The target is a lipoyl-binding domain-containing protein from Chloroflexota.

Target sequence: MIISPMPGVIMDIAVKPGDKVEVKQPICALEAMKMKNIIRSNREGVVASVEVSDGQRVPYGAVIIRFA

Starting nanobody, numbered sequentially along the chain: QVQLVESGGGLVQAGDSLRLSCAASGRTDSLKSMAWFRQAPGKEREFVAAIHLSIGATYYADSVRGRFTISKDNAKNTVNLRMNSLKSEDTAIYYCAASEEFSGSLWEKLRGYNYWGQGTQVTVSS

Predicted starting complex, target first:
């Protein structure tokens, strides 16, 4: 699974269930401290679920996506 | 308020490569995504590839994955489609599209894009 590395607001989720992703592939943006951070996958895989929504505020460690 | 102009189309042989470009002008700082669609004679317009202009995420139709690469040139407000290993099935009019809004559920959907170019013809002969 991919988790949020810091508290912030989720934006621009670029993947959906069934998508194949690659290592370093952008998954979404995370707005923290007025900066837009790109969240990237750390592995290859097929997305099983997206656990967050655009505009959602998340804490450190929140699950963003789970792999099949 | 945004104009899109495609270029780079032409007649090539199967196995060749070709590079399409889409130049955006007007109020381009509001654009969040750009894409390529194509339409072959007698068929509906279909999704080819798309890119998120800020985070660089890309999305490809299965039929072109591994052969086509979409990229952006920030210095020129231009999005490119490099097409390798072209097949006769790739023959179509290729349209550039763009949107001021982005949703990952709409990458491949016509309704995800509100600006369209006039198209450039790509013909792949055997």
């Amino acid at each position: 699974m991919i988790i949020s590395p810091m508290p912030g607001v989720i934006m621009d989720i670029a993947v959906k269930p069934g998508d194949k992703v690659e290592v370093k592939q952008p998954i979404c943006a995370l707005e923290a401290m007025k900066m837009k951070n790109i969240i990237r996958s750390n592995r290859e895989g097929v997305v099983a679920s997206v656990e967050v929504s655009d505009g959602q505020r998340v804490p450190y460690g929140a699950v963003i996506i789970r792999f099949a | 308020q945004v104009q899109l102009v495609e270029s780079g189309g032409g007649l090539v042989q199967a196995g060749d490569s070709l590079r399409l470009s889409c130049a955006a002008s007007g109020r381009t700082d509001s654009l969040k995504s750009m894409a390529w669609f194509r339409q072959a004679p007698g068929k509906e317009r279909e999704f080819v590839a798309a890119i998120h202009l800020s985070i660089g995420a890309t999305y490809y139709a299965d039929s072109v994955r591994g052969r086509f690469t979409i990229s952006k040139d920030n210095a020129k407000n231009t999005v490119n489609l490099r097409m390798n290993s072209l097949k006769s099935e790739d023959t179509a009019i290729y349209y550039c599209a763009a949107s001021e809004e982005f949703s990952g559920s709409l990458w491949e959907k016509l309704r995800g894009y509100n600006y369209w170019g006039q198209g450039t013809q790509v013909t792949v002969s055997s």

Every structure and binding outcome here is computed, and none is measured.

## Round 1: Ser105

What does Ser105→Pro do in the nanobody's CDR3 loop?

Prediction: The swap is computed to be strongly unfavorable. Serine only grazes the target's Lys16, yet with proline the model cannot place the binder reliably. Proline restricts the backbone and removes its NH, so it may distort the loop. The starting sequence remains the working design.

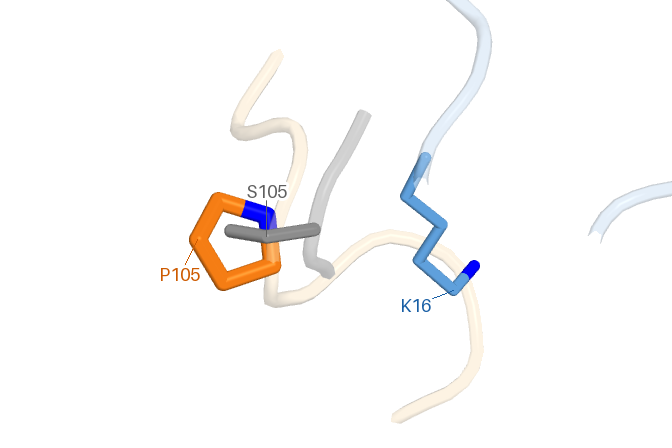
Ser105→Pro, laid onto the earlier pose near target Lys16, with the old side chain gray, the new one orange and target residues blue. Only one of the repeated predictions is pictured each time, with dashes for its possible hydrogen bonds; the text goes by what most predictions agree on, which may be fewer bonds.

## Round 2: Ser54 and Gly104

How does Ser54→Tyr + Gly104→Arg fare?

Prediction: Together they bring a large predicted gain and enter the working design. In CDR2, serine hardly reaches the target's Lys36, while tyrosine lies against it and hydrogen-bonds to its backbone. In CDR3, glycine's backbone hydrogen bond to target Ile13 gives way to an arginine that rests along Ala14, Val15 and Lys16. It forms a salt bridge with Asp19, despite Lys16's positive charge nearby.

The binder's Lys32 also gains a salt bridge to Asp12, and its Ile55 reaches Ala29, while its Ala57 leaves Pro26 and its Tyr59 leaves Asp19. Neither swap can be credited alone.

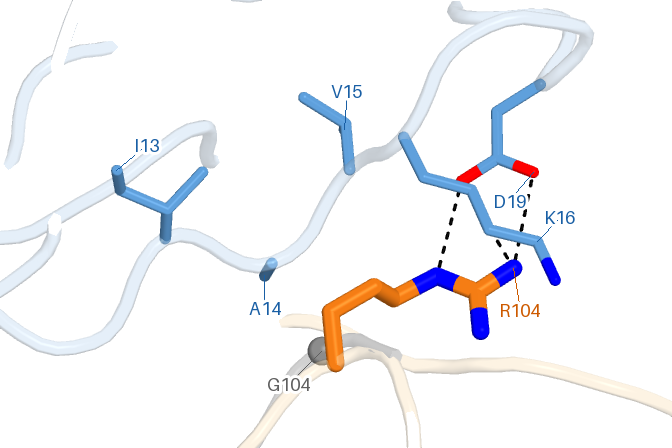
Gly104→Arg beside target Ile13, Ala14, Val15, Lys16 and Asp19.

## Round 3: Phe102

What happens with Phe102→Leu in CDR3?

Prediction: Predicted binding is sharply reduced, and Phe102 stays. The ring packs against the target's Asp12 and Ala14, where leucine makes no lasting contact. The binder's Ile55 also loses target Ala29. Leucine is hydrophobic too, but probably lacks the reach and flat face this spot needs.

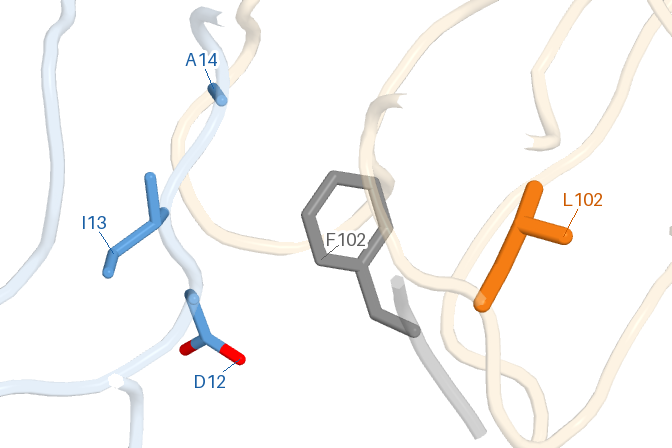
Phe102→Leu with target Asp12, Ile13 and Ala14.

## Round 4: Phe102

What about removing that side chain with Phe102→Gly?

Prediction: The binder is much less likely to bind, by the model, so the swap is dropped. Glycine merely brushes the target's Ile13. Elsewhere, the binder loses Lys32's salt bridge to Asp12, Tyr54's hydrogen bond to Lys36 and Ile55's contact with Ala29. The ring may help seat the neighboring loops.

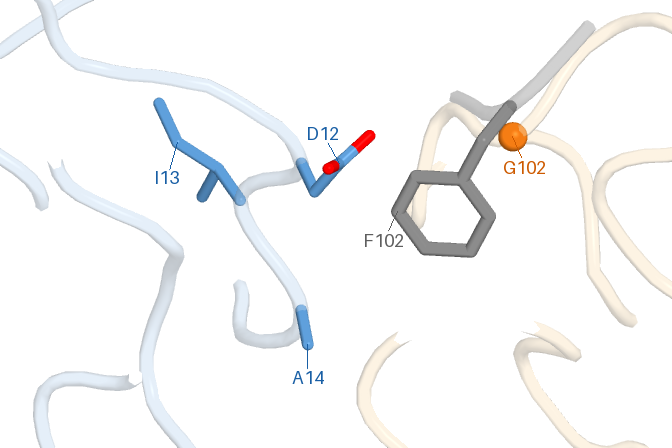
Phe102→Gly near target Asp12, Ile13 and Ala14.

## Round 5: Tyr54

How does Tyr54→Phe, which removes a hydroxyl from CDR2, compare?

Prediction: It is predicted to weaken binding, and tyrosine is kept. Phenylalanine packs against the target's Ala29, Lys36 and Ile38 but makes no hydrogen bond to the Lys36 backbone. The hydroxyl therefore seems to contribute something that hydrophobic contact does not replace.

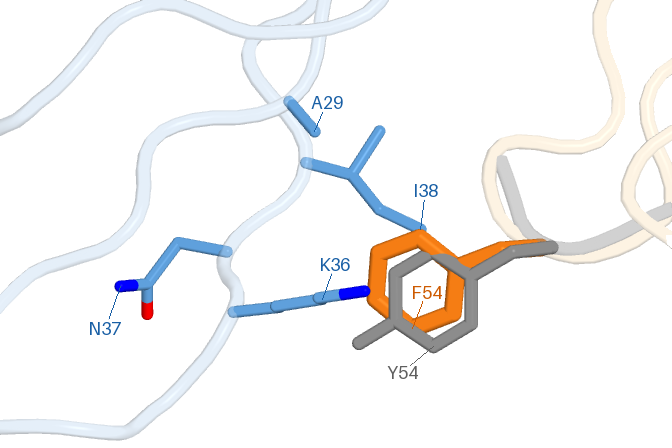
Tyr54→Phe among target Ala29, Lys36, Asn37 and Ile38.

## Round 6: Arg104

What follows from reversing a CDR3 charge with Arg104→Glu?

Prediction: A large predicted loss follows, and arginine remains. The model finds no trustworthy arrangement of the complex. Glutamate might seem a good partner for the target's Lys16, but it cannot keep arginine's salt bridge to Asp19 and would probably repel that residue.

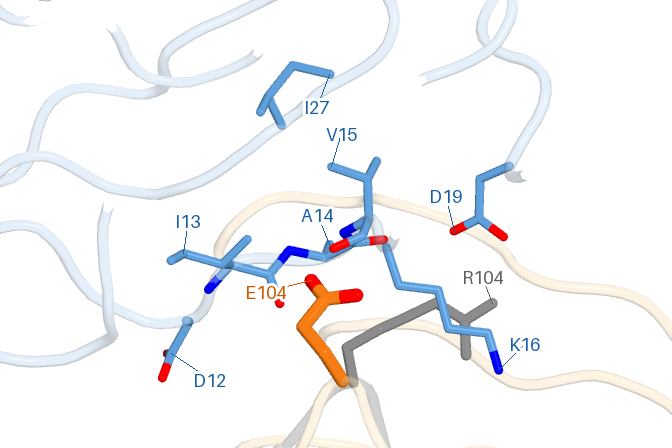
Arg104→Glu, laid onto the earlier pose, with target residues including Ala14, Val15, Lys16 and Asp19.

## Round 7: Phe102

Where does Phe102→Ala leave the binder?

Prediction: It is computed to be highly unfavorable and is set aside. Like glycine, alanine gives up the ring's packing and only skims the target's Ile13. The binder's Ala57 regains Pro26, but its Lys32 and His52 lose their polar bonds to Asp12, and its Tyr54 loses the bond to Lys36. A methyl group appears too small to support this region.

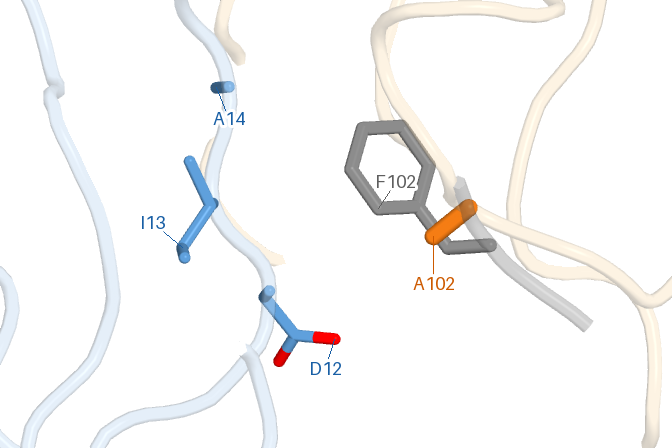
Phe102→Ala beside target Asp12, Ile13 and Ala14.

## Round 8: Arg104

What does a large aromatic do here, in Arg104→Trp?

Prediction: The swap is predicted to weaken binding greatly, so Arg104 stays. Tryptophan leans on the target's Ile13 and Lys16 but offers Asp19 no salt bridge. The binder's Tyr59 gains a hydrogen bond to Lys16 while its Glu108 loses a salt bridge to it. Bulk seems a poor substitute for positive charge.

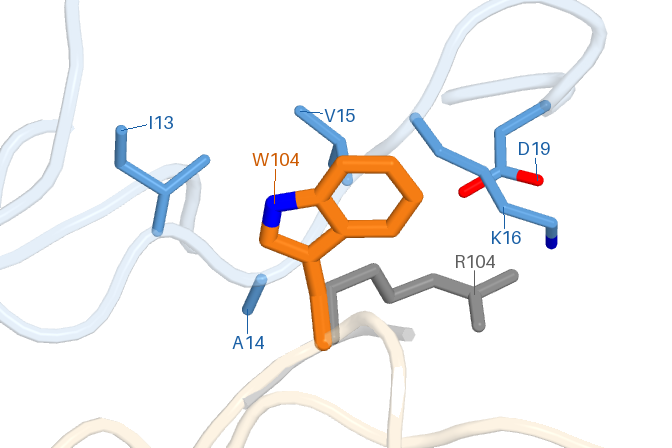
Arg104→Trp with target Ile13, Ala14, Val15, Lys16 and Asp19.

## Round 9: Lys32 and Tyr54

What is the effect of Lys32→Arg + Tyr54→Gly, in CDR1 and CDR2?

Prediction: Predicted binding is greatly reduced, and neither swap is kept. Neither new residue holds a steady contact, so the salt bridge to target Asp12 and the hold on target Lys36 both go. The binder's His52 and Phe102 also lose contacts with Asp12. New contacts from its Ile55, Tyr59 and Arg104 to the target's Asp12–Ala14 stretch suggest a shifted fit. The blame cannot be divided between the swaps.

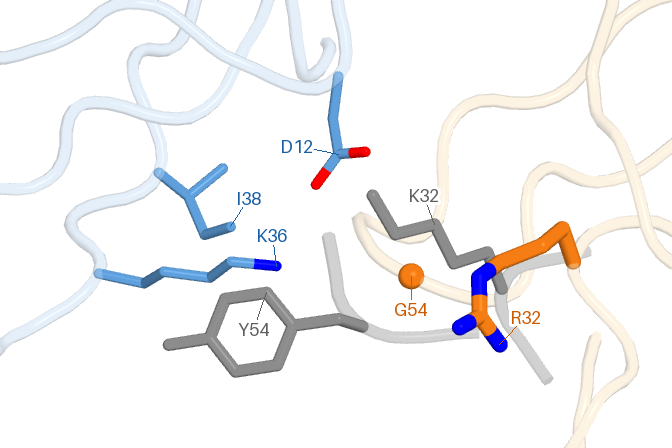
Lys32→Arg + Tyr54→Gly with target Asp12, Lys36 and Ile38.

## Round 10: Ile55

Does moving a side-chain branch in CDR2, with Ile55→Leu, matter?

Prediction: Yes, predicted binding is improved, and Leu55 joins the working design. Isoleucine touches the target's Pro26, Cys28, Ala29 and Ile38. Leucine gives up Pro26 but keeps the rest, and the binder's Tyr54 now reaches Ile38 as well. Leucine's shape may let the two neighbors settle better on these hydrophobic strand residues.

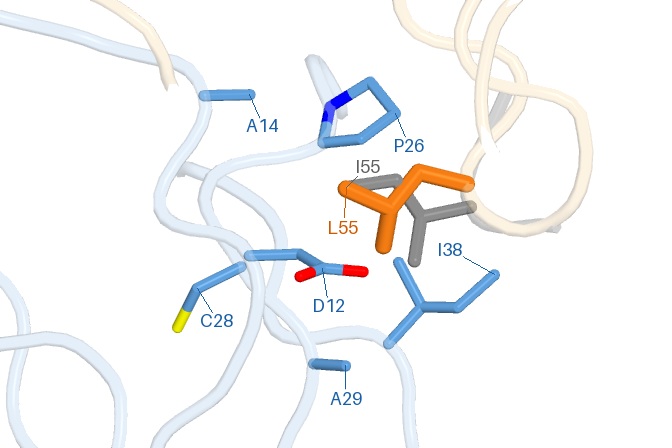
Ile55→Leu near target Pro26, Cys28, Ala29 and Ile38.

## Round 11: Tyr59

What comes of Tyr59→Asn in CDR2?

Prediction: The swap is computed to be favorable and is carried forward. Tyr59 began with hydrogen bonds to the target's Lys16 and Asp19, but by now it has no stable contact, and asparagine makes none either. The contacts do not explain this result.

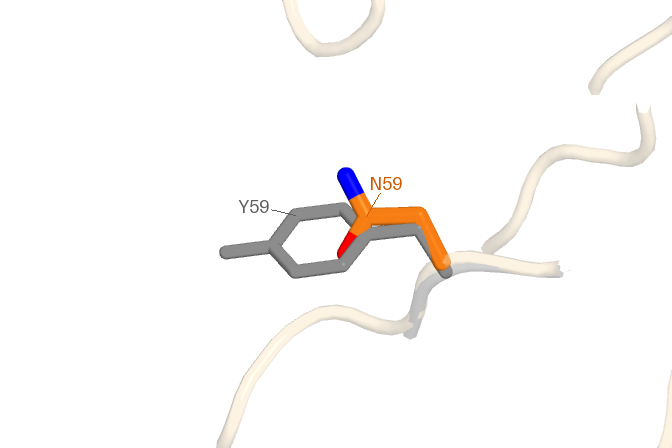
Tyr59→Asn, with no target residue close enough to be drawn.

## Round 12: Phe102

How does Phe102→Leu behave with Leu55 and Asn59 in place?

Prediction: It again gives a large predicted loss, and phenylalanine stays. Leucine still fails to take over the packing on target Asp12 and Ala14. The binder's Leu55 now touches Asp12, but its His52 loses the hydrogen bond there. The preference for the ring holds in both backgrounds.

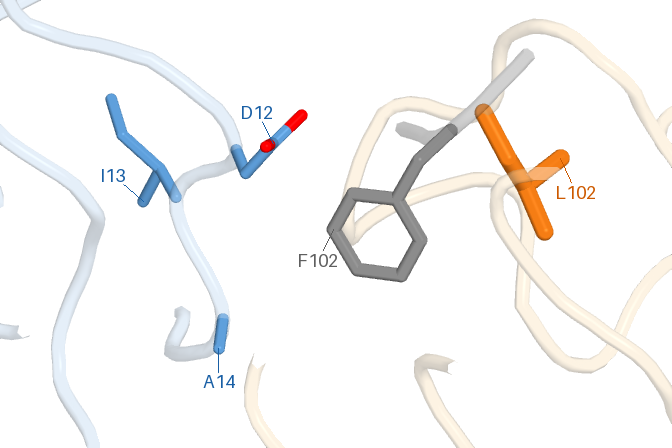
Phe102→Leu alongside target Asp12, Ile13 and Ala14.

## Round 13: Leu55

What does the model make of Leu55→Gly?

Prediction: The variant is far less likely to bind, by the model, and leucine is retained. With nothing to cover the target's Cys28, Ala29 and Ile38, no dependable binding position emerges. This hydrophobic contact is probably an anchor, though glycine may also loosen CDR2.

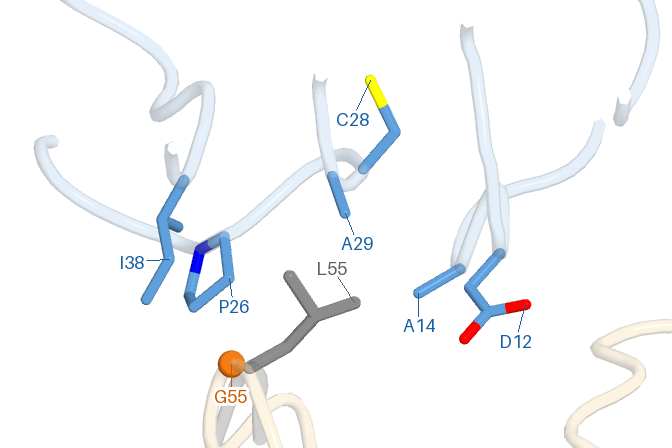
Leu55→Gly, laid onto the earlier pose, near target Cys28, Ala29 and Ile38.

## Round 14: Arg104

How does a short, neutral polar residue fare in Arg104→Asn?

Prediction: It is computed to be very unfavorable and is discarded. Asparagine hydrogen-bonds to the backbone of the target's Ile13 and Val15, but arginine's packing and its salt bridge to Asp19 are gone. With the glutamate and tryptophan results, this suggests that the site favors length and positive charge together.

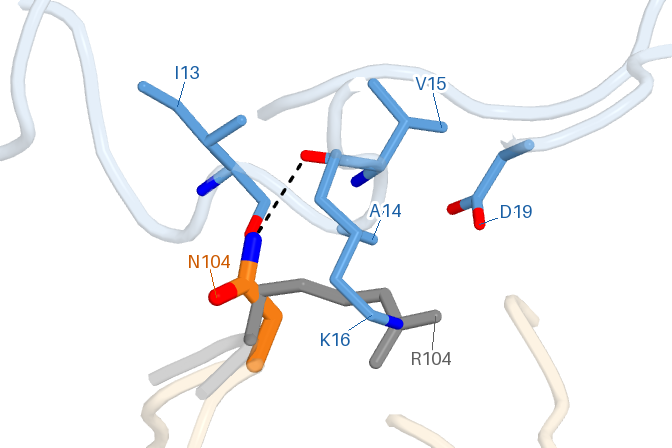
Arg104→Asn beside target Ile13, Ala14, Val15, Lys16 and Asp19.

## Round 15: Tyr54 and Glu108

What happens with Tyr54→Trp + Glu108→Lys?

Prediction: The pair is predicted to weaken binding substantially, and both are left out. Tryptophan extends tyrosine's packing to the target's Asn37 but lacks the hydrogen bond to the Lys36 backbone. In CDR3, Glu108 is by now only just touching target Lys16, and lysine finds no steady partner. The binder's Arg104 trades Ala14 for Ile13, and its Lys32 packs less against Asp12. The missing bond echoes round 5, but either swap could be responsible.

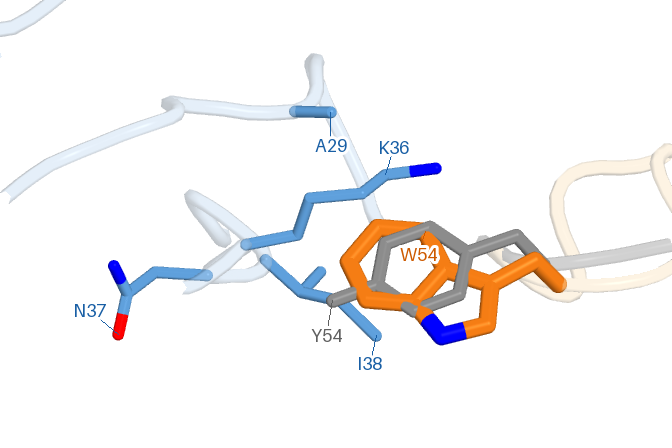
Tyr54→Trp among target Ala29, Lys36, Asn37 and Ile38.

## Round 16: Ala57

What does trimming a methyl group from CDR2 with Ala57→Gly do?

Prediction: Predicted binding is reduced, so alanine stays. In the working design it once more rests on the target's Pro26, which glycine scarcely reaches. The binder's Leu55 picks up Pro26, apparently without making up for the lost methyl or the more flexible backbone.

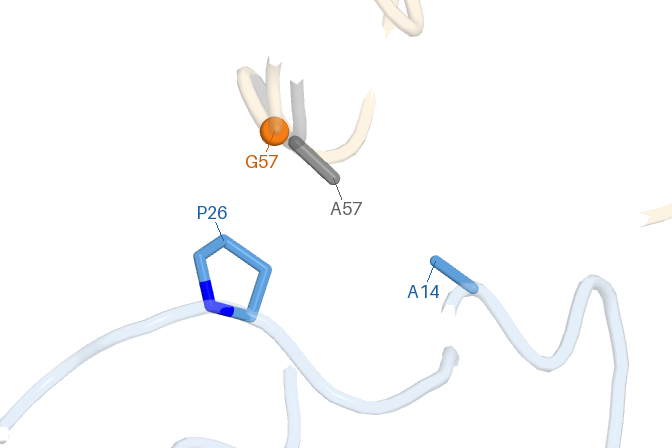
Ala57→Gly near target Ala14 and Pro26.

## Round 17: His52

What is the result of enlarging a CDR2 ring with His52→Trp?

Prediction: The result is a large predicted loss, and histidine is kept. His52 both presses against the target's Asp12 and hydrogen-bonds to it. With tryptophan, the model cannot settle on a credible complex, perhaps because the bigger ring crowds the site and cannot make the same bond.

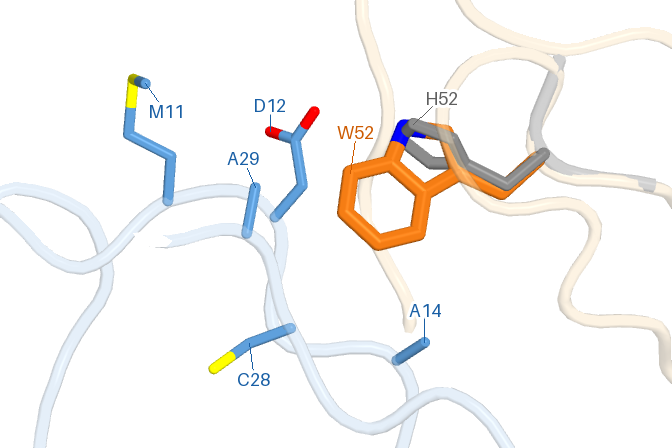
His52→Trp, laid onto the earlier pose, with target Met11, Asp12, Ala14, Cys28 and Ala29.

## What the target wants

The best design overall is the one from round 11, carrying Ser54→Tyr + Ile55→Leu + Tyr59→Asn + Gly104→Arg. It is predicted to bind much better than the start, and its interface is modelled with confidence.

Final sequence: QVQLVESGGGLVQAGDSLRLSCAASGRTDSLKSMAWFRQAPGKEREFVAAIHLYLGATNYADSVRGRFTISKDNAKNTVNLRMNSLKSEDTAIYYCAASEEFSRSLWEKLRGYNYWGQGTQVTVSS

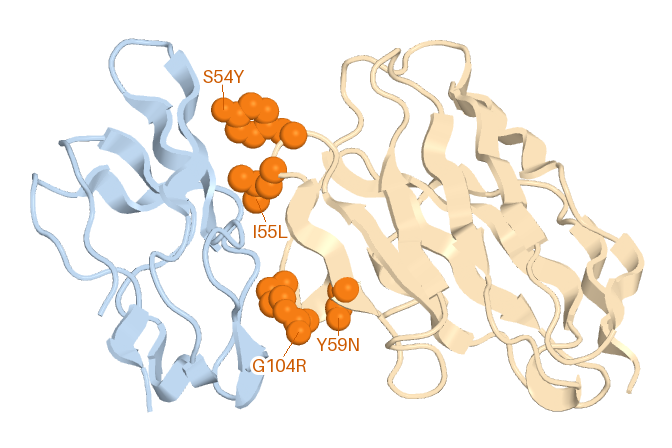
The final complex, with the target pale blue, the binder pale orange and the side chains that differ from the start as orange spheres.

Around the target's Asp12 and Ala14 loop, the predictions favor a compact hydrogen-bonding ring at binder position 52 (histidine) and an aromatic ring at 102 (phenylalanine). The binder's Lys32 adds a salt bridge to Asp12 and its Trp107 packs on Ala14, though neither was tested alone. At 104 they favor arginine, long enough to lie along target Ala14–Lys16 and pair with Asp19.

On the strands bearing target Cys28, Ala29, Lys36 and Ile38, they favor hydrophobic cover: leucine at binder position 55, and tyrosine at 54, which also bonds to the Lys36 backbone. Alanine at 57 suits target Pro26, and asparagine is preferred to tyrosine at 59 for no evident reason.

The predictions argue against shrinking Phe102, putting glycine at 55 or 57, removing Tyr54's hydroxyl, enlarging His52, placing proline at 105, or replacing Arg104 with an acidic, aromatic or short neutral side chain.